Biochemist: Which surface of the target does this minibinder cover? The target is a bacterial CheW-like domain-containing protein.

Target sequence: MEFVLFIVGSIHFGIKLEDVIEIFDAPQMIGHRFLFRDNDLDVVYLSALFGIEDDFGQPQGDSISGRIATTEKKNIIVSRINGVEKAVVVDNVSEIKRIEPSQIKKLPELIQSLVRAKCFWGAVKEGDRLRLLVDMNGLE

Starting binder: DDIIEEIQKPLIKIMGKKAEIKVYFSFYLHKEVVKYGISQKKSFKILKENYDVIEEAYEKGELTISSLRERVKNIILEVVNQ

Structural biologist: A largely hydrophobic one. Binder helix 1 lies across the target's strands and nearby loops, from K105 and K125 to I11, F13 and F120. Helices 2 and 3 meet the helical stretch from target L110 to V115. Every structure and change in binding we discuss is a prediction, with nothing measured.

Biochemist: What does I3M do, near the start of binder helix 1?

Structural biologist: It ranks about level with the starting design, which remains our working design. Methionine keeps isoleucine's contacts with target K105, V124, K125 and L130, but loses A123. Either hydrophobic side chain seems adequate here.

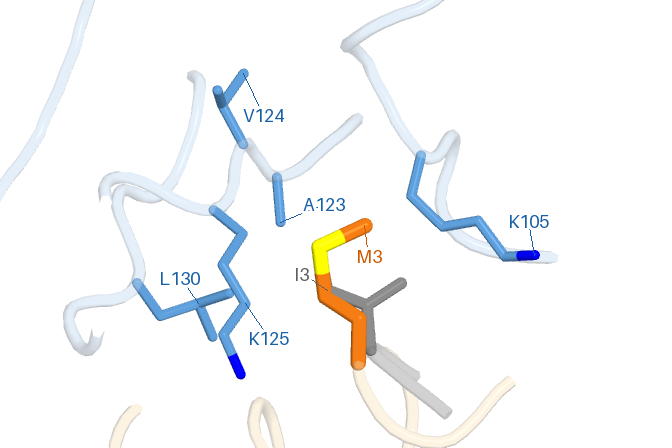
I3M beside target K105, A123, V124, K125 and L130, with the old side chain gray, the new one orange and target residues blue. The close-ups each come from a single predicted structure, whose polar contacts are dashed; only those that persist from model to model count as bonds in the text.

Biochemist: How about L11M and I14W in helix 1, with F27W in helix 2?

Structural biologist: That candidate is predicted to bind far worse. In the working design, binder L11 rests on target F120, I14 sits among target I11, F13, F50 and F120, and F27 touches target I111. The swaps leave no reliable binding pose. Tryptophan may be too bulky, but no individual swap can be blamed.

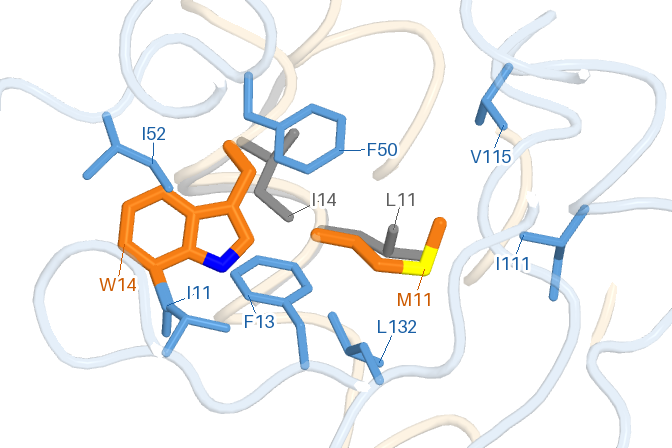
I14W and L11M, with target I11, F13, F50, I52, I111, V115 and L132.

Biochemist: And L11I, V23I and S43N, one in each of those three helices?

Structural biologist: Far lower in rank, with the placement uncertain. The original residues meet target F120, V115 and L110, respectively. Shifting a branch point, adding a carbon or putting an amide against a leucine could each disturb the fit.

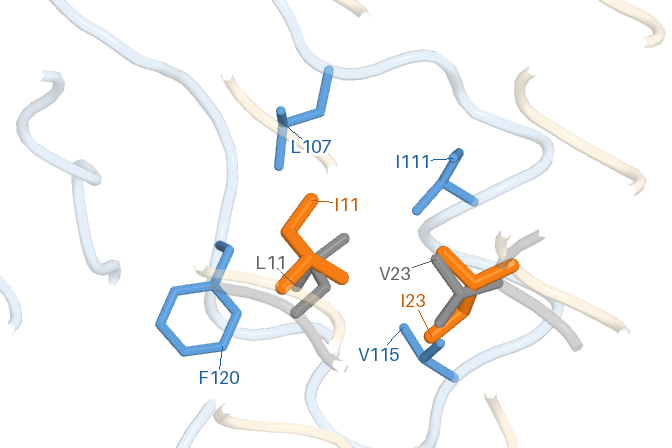
L11I and V23I, with target L107, I111, V115 and F120.

Biochemist: What if helix 2 takes F27L and L29F?

Structural biologist: The pair is computed to be unfavorable. Binder F27 lies against target I111 and L29 against target L110. Exchanging them preserves composition, yet gives no dependable pose, which suggests that it matters where the ring sits.

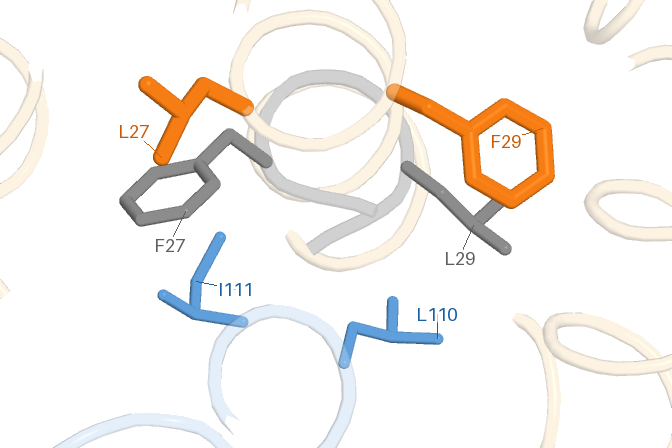
F27L and L29F, with target L110 and I111.

Biochemist: What about I12T and I14R in helix 1, plus G16Q in the following loop?

Structural biologist: Predicted binding is far worse, and the binder cannot be placed with confidence. Of the original residues, only I14 makes steady target contact. Arginine would bring a charge into its hydrophobic surroundings, a plausible cost, though the other swaps might disturb the binder's own fold.

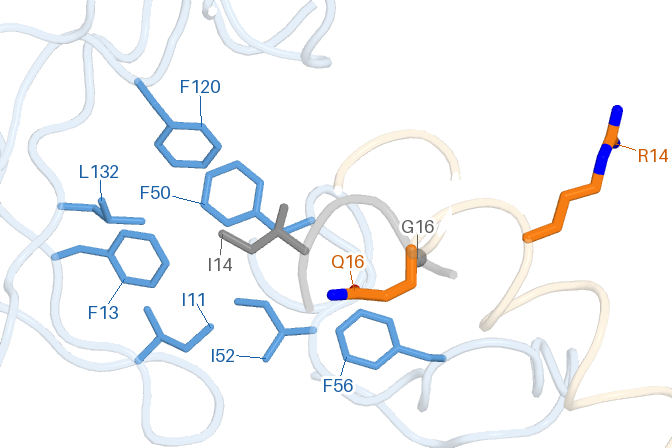
I14R and G16Q laid onto the earlier design's pose, with target I11, F13, F50, I52, F56, F120 and L132.

Biochemist: How does L47Q fare, in helix 3?

Structural biologist: It ranks higher and becomes the working design. Leucine lay against target L110 and L114. Glutamine still touches L110, and hydrogen-bonds to its backbone and to target S113. Elsewhere, binder M15 gains target L114, while S26 and H30 lose target I111. The likely benefit is an amide that satisfies polar groups beside the hydrophobic patch.

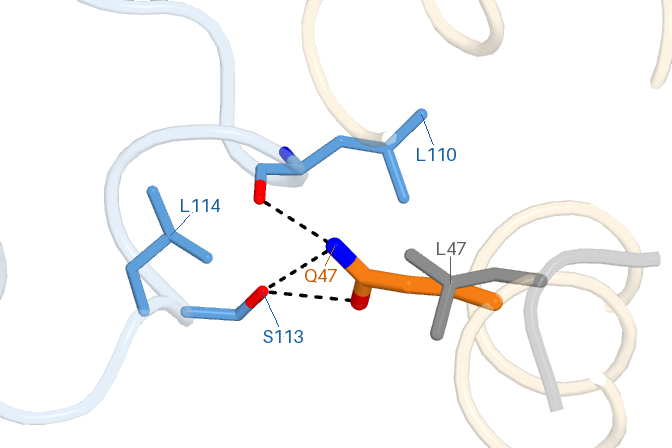
L47Q, with target L110, S113 and L114.

Biochemist: Then M15L in helix 1, Y28K in helix 2 and F44L in helix 3?

Structural biologist: Together they are computed to be favorable, and all carry forward. Binder L15 keeps methionine's contacts with target L114 and R116, and the backbone at 14 and 15 now hydrogen-bonds to R116. Binder L44 retains target E109 and L110 but loses S113, while position 28 has no steady target contact either way. Better seating of helix 1's end may help, though the credit cannot be divided.

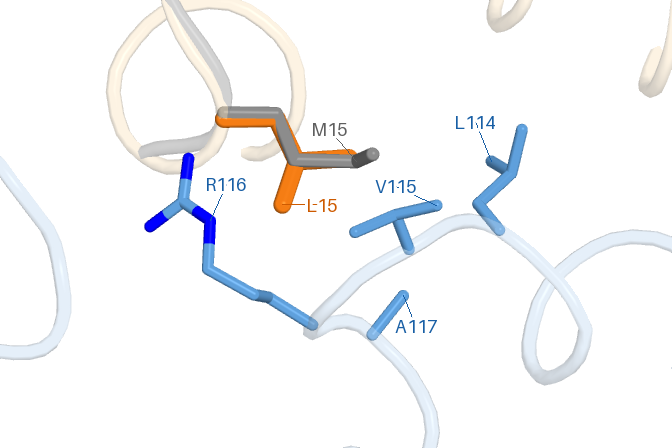
M15L, with target L114, V115, R116 and A117.

Biochemist: What comes of D1W at the binder's N-terminus, with L29F?

Structural biologist: The candidate ranks far lower. Binder D1 forms a salt bridge with target K105, which tryptophan cannot do, and L29 touches target L110. Without a trustworthy new pose, the lost charge and the added bulk both remain suspects.

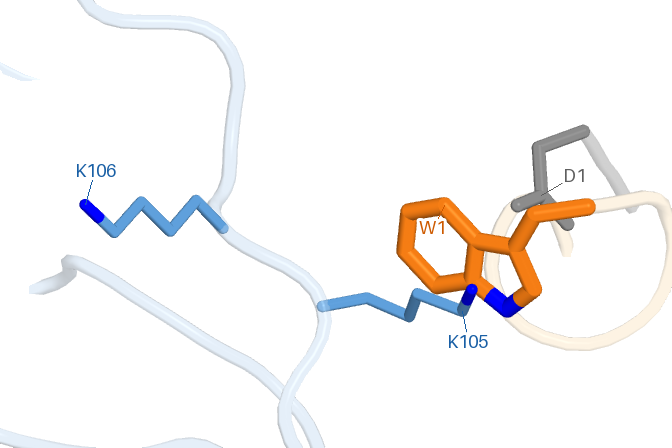
D1W, with target K105 and K106.

Biochemist: And L15A by itself?

Structural biologist: It is predicted to bind far worse. Leucine touches target L114 and R116, with a backbone hydrogen bond to the latter, whereas alanine makes no steady contact. Binder S26 also loses target L114, and D1 its packing against target K105. Alanine has the same backbone, so the larger side chain probably holds this end of the helix in position.

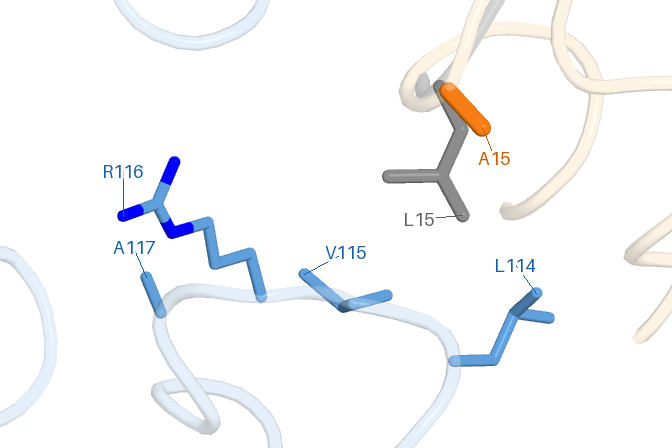
L15A, with target L114, V115, R116 and A117.

Biochemist: What does reverting with Q47L do?

Structural biologist: The reversal is computed to be unfavorable, so glutamine stays. Leucine touches target L110 but cannot hydrogen-bond to its backbone or to target S113. The salt bridge from binder D1 and the backbone bond from I14 also go, although Q40 gains a hydrogen bond to target E109. Glutamine has now outranked leucine in two backgrounds, which supports a role for its polar tip.

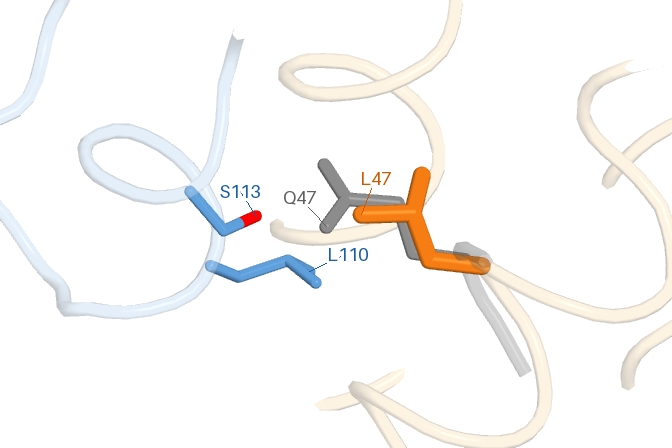
Q47L, with target L110 and S113.

Biochemist: How about P10T in helix 1 and S26A in helix 2?

Structural biologist: Predicted binding is better, and both join the working design. Proline only grazed target I11 and L130, whereas threonine settles against L130 and L132. Position 26 shifts from target L114 to L110 and I111, and binder L15 gains target A117, though D1 loses its salt bridge. Removing proline may regularize the helix, and alanine suits nonpolar neighbors better than serine does. Either could account for the gain.

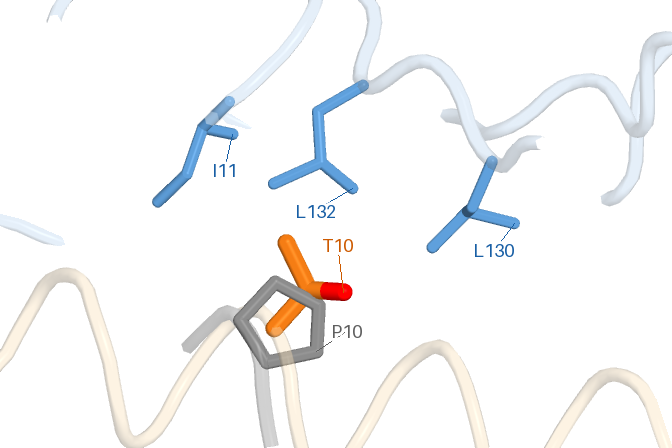
P10T, with target I11, L130 and L132.

Biochemist: What happens with V23A and L29F, both in helix 2?

Structural biologist: They rank far lower, and no convincing pose emerges. Binder V23 only brushes target I111 and L114, while L29 contacts target L110. Every candidate carrying L29F has fallen behind, so the ring is suspect, but it has always come with another swap.

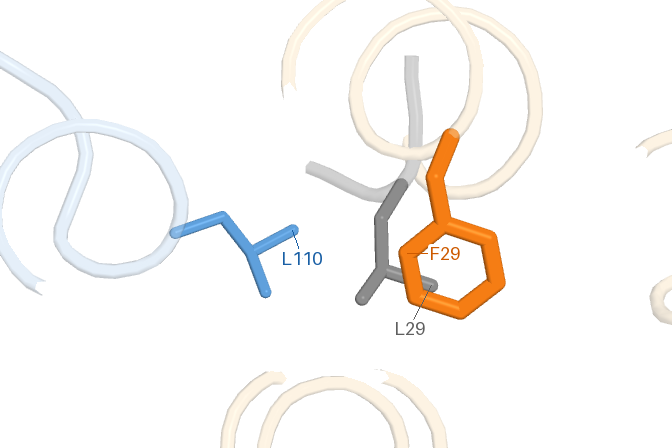
L29F, with target L110.

Biochemist: And I14V alone?

Structural biologist: Predicted binding is essentially unchanged, so the working design keeps isoleucine. Valine reaches the same target residues, I11, F13, F50 and F120. This site appears content with a branched hydrophobic side chain one carbon shorter.

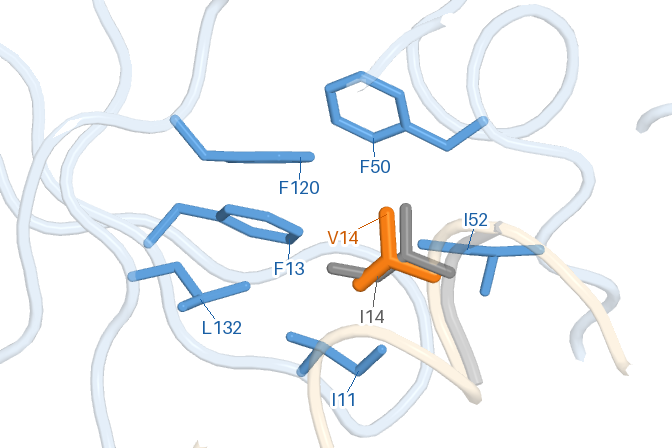
I14V, with target I11, F13, F50, I52, F120 and L132.

Biochemist: What about I14V together with S43A in helix 3?

Structural biologist: This pair ranks higher and is carried forward. Valine again keeps isoleucine's partners, while alanine rests against target L110, which serine hardly reached. Binder A26 and L29 gain target L114 and K22 gains target V115, though L15 loses target R116. Since I14V alone was neutral, S43A probably supplies the gain, perhaps by replacing a hydroxyl with a surface that suits leucine.

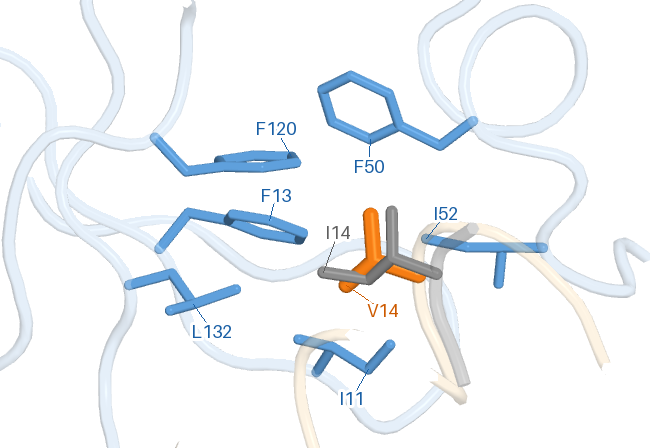
I14V, with target I11, F13, F50, I52, F120 and L132.

Biochemist: How do A19W and F27L do, in helix 2?

Structural biologist: They are predicted to bind worse. Tryptophan reaches target L114 and R116, where alanine had no steady contact. Leucine at 27 keeps target I111 but loses L107, and binder K22 and A26 lose target V115 and L114, respectively. The tryptophan may displace its neighbors, or the missing phenylalanine ring may be the cost.

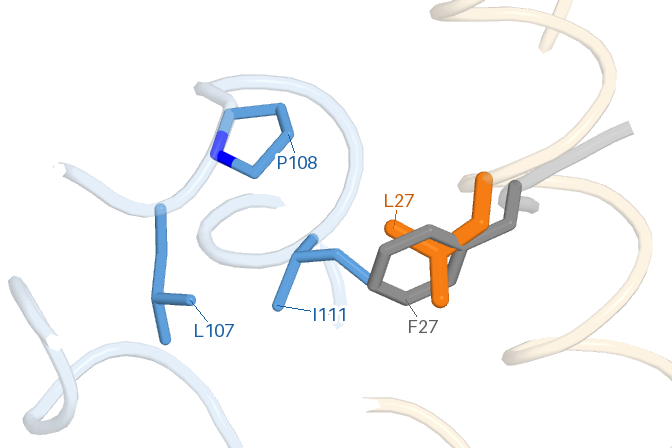
F27L, with target L107, P108 and I111.

Biochemist: And L11M on its own?

Structural biologist: That swap is computed to be unfavorable. Binder L11 leans on target F120, while methionine leaves it for target L107 and V115. Leucine's compact branch may fit that ring better than a flexible chain does.

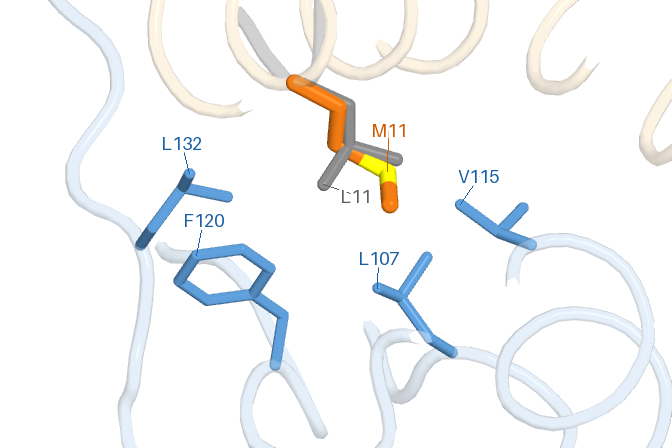
L11M, with target L107, V115, F120 and L132.

Biochemist: What about D1A at the N-terminus and G16L in the loop after helix 1?

Structural biologist: The candidate ranks far lower, with its pose in doubt. Neither original residue steadily touches the target in the working design, so contacts don't explain it. Glycine may allow a turn that leucine strains, but that is conjecture.

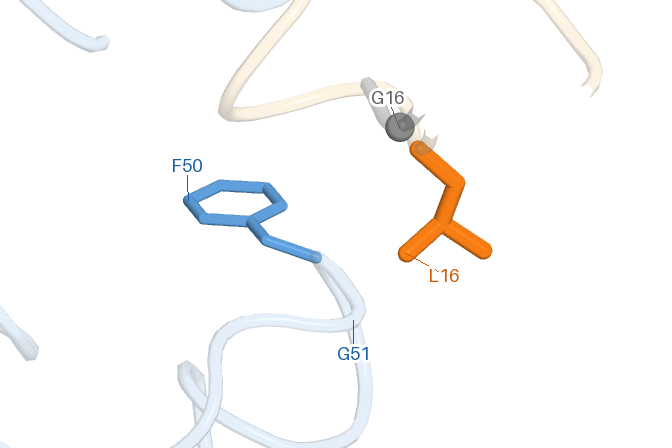
G16L, with target F50 and G51.

Biochemist: Which design comes out best overall?

Structural biologist: The one carrying P10T, I14V, M15L, S26A, Y28K, S43A, F44L and L47Q. It is predicted to bind far better than the start, with a confidently modelled interface.

Final binder: DDIIEEIQKTLIKVLGKKAEIKVYFAFKLHKEVVKYGISQKKALKIQKENYDVIEEAYEKGELTISSLRERVKNIILEVVNQ

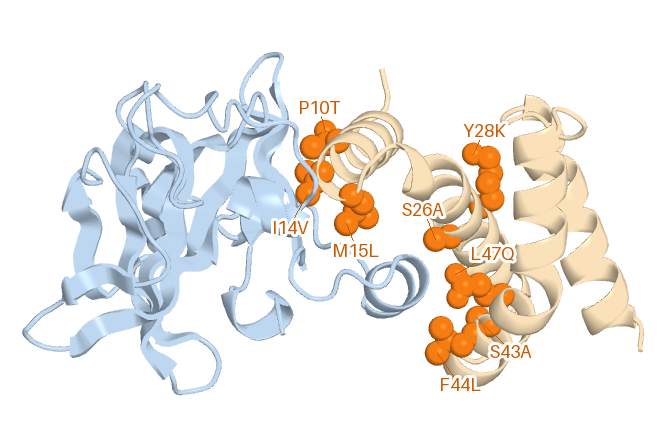
The whole final complex, with the target pale blue, the binder pale orange and side chains that differ from the start as orange spheres.

Biochemist: So what does this target want from a binder?

Structural biologist: The predictions favor a hydrophobic face along binder helix 1, with leucine at 11 against target F120, isoleucine or valine at 14 among target I11, F13, F50 and F120, and a side chain like leucine at 15, now against target A117. Binder I3, I7 and T10 cover target L130, while E6 pairs with target K125.

Around target L110, I111 and L114, they favor alanine at binder 43 and probably 26, alongside F27, L29, H30 and L44. Position 47 does better with glutamine, whose hydrogen bond in the final model goes to the backbone of target L114.

The single swaps argue against methionine at 11, alanine at 15 and leucine at 47. Tryptophan or arginine at 14, phenylalanine at 29, and replacing F27 or G16 also look best avoided, though that evidence comes only from combined swaps.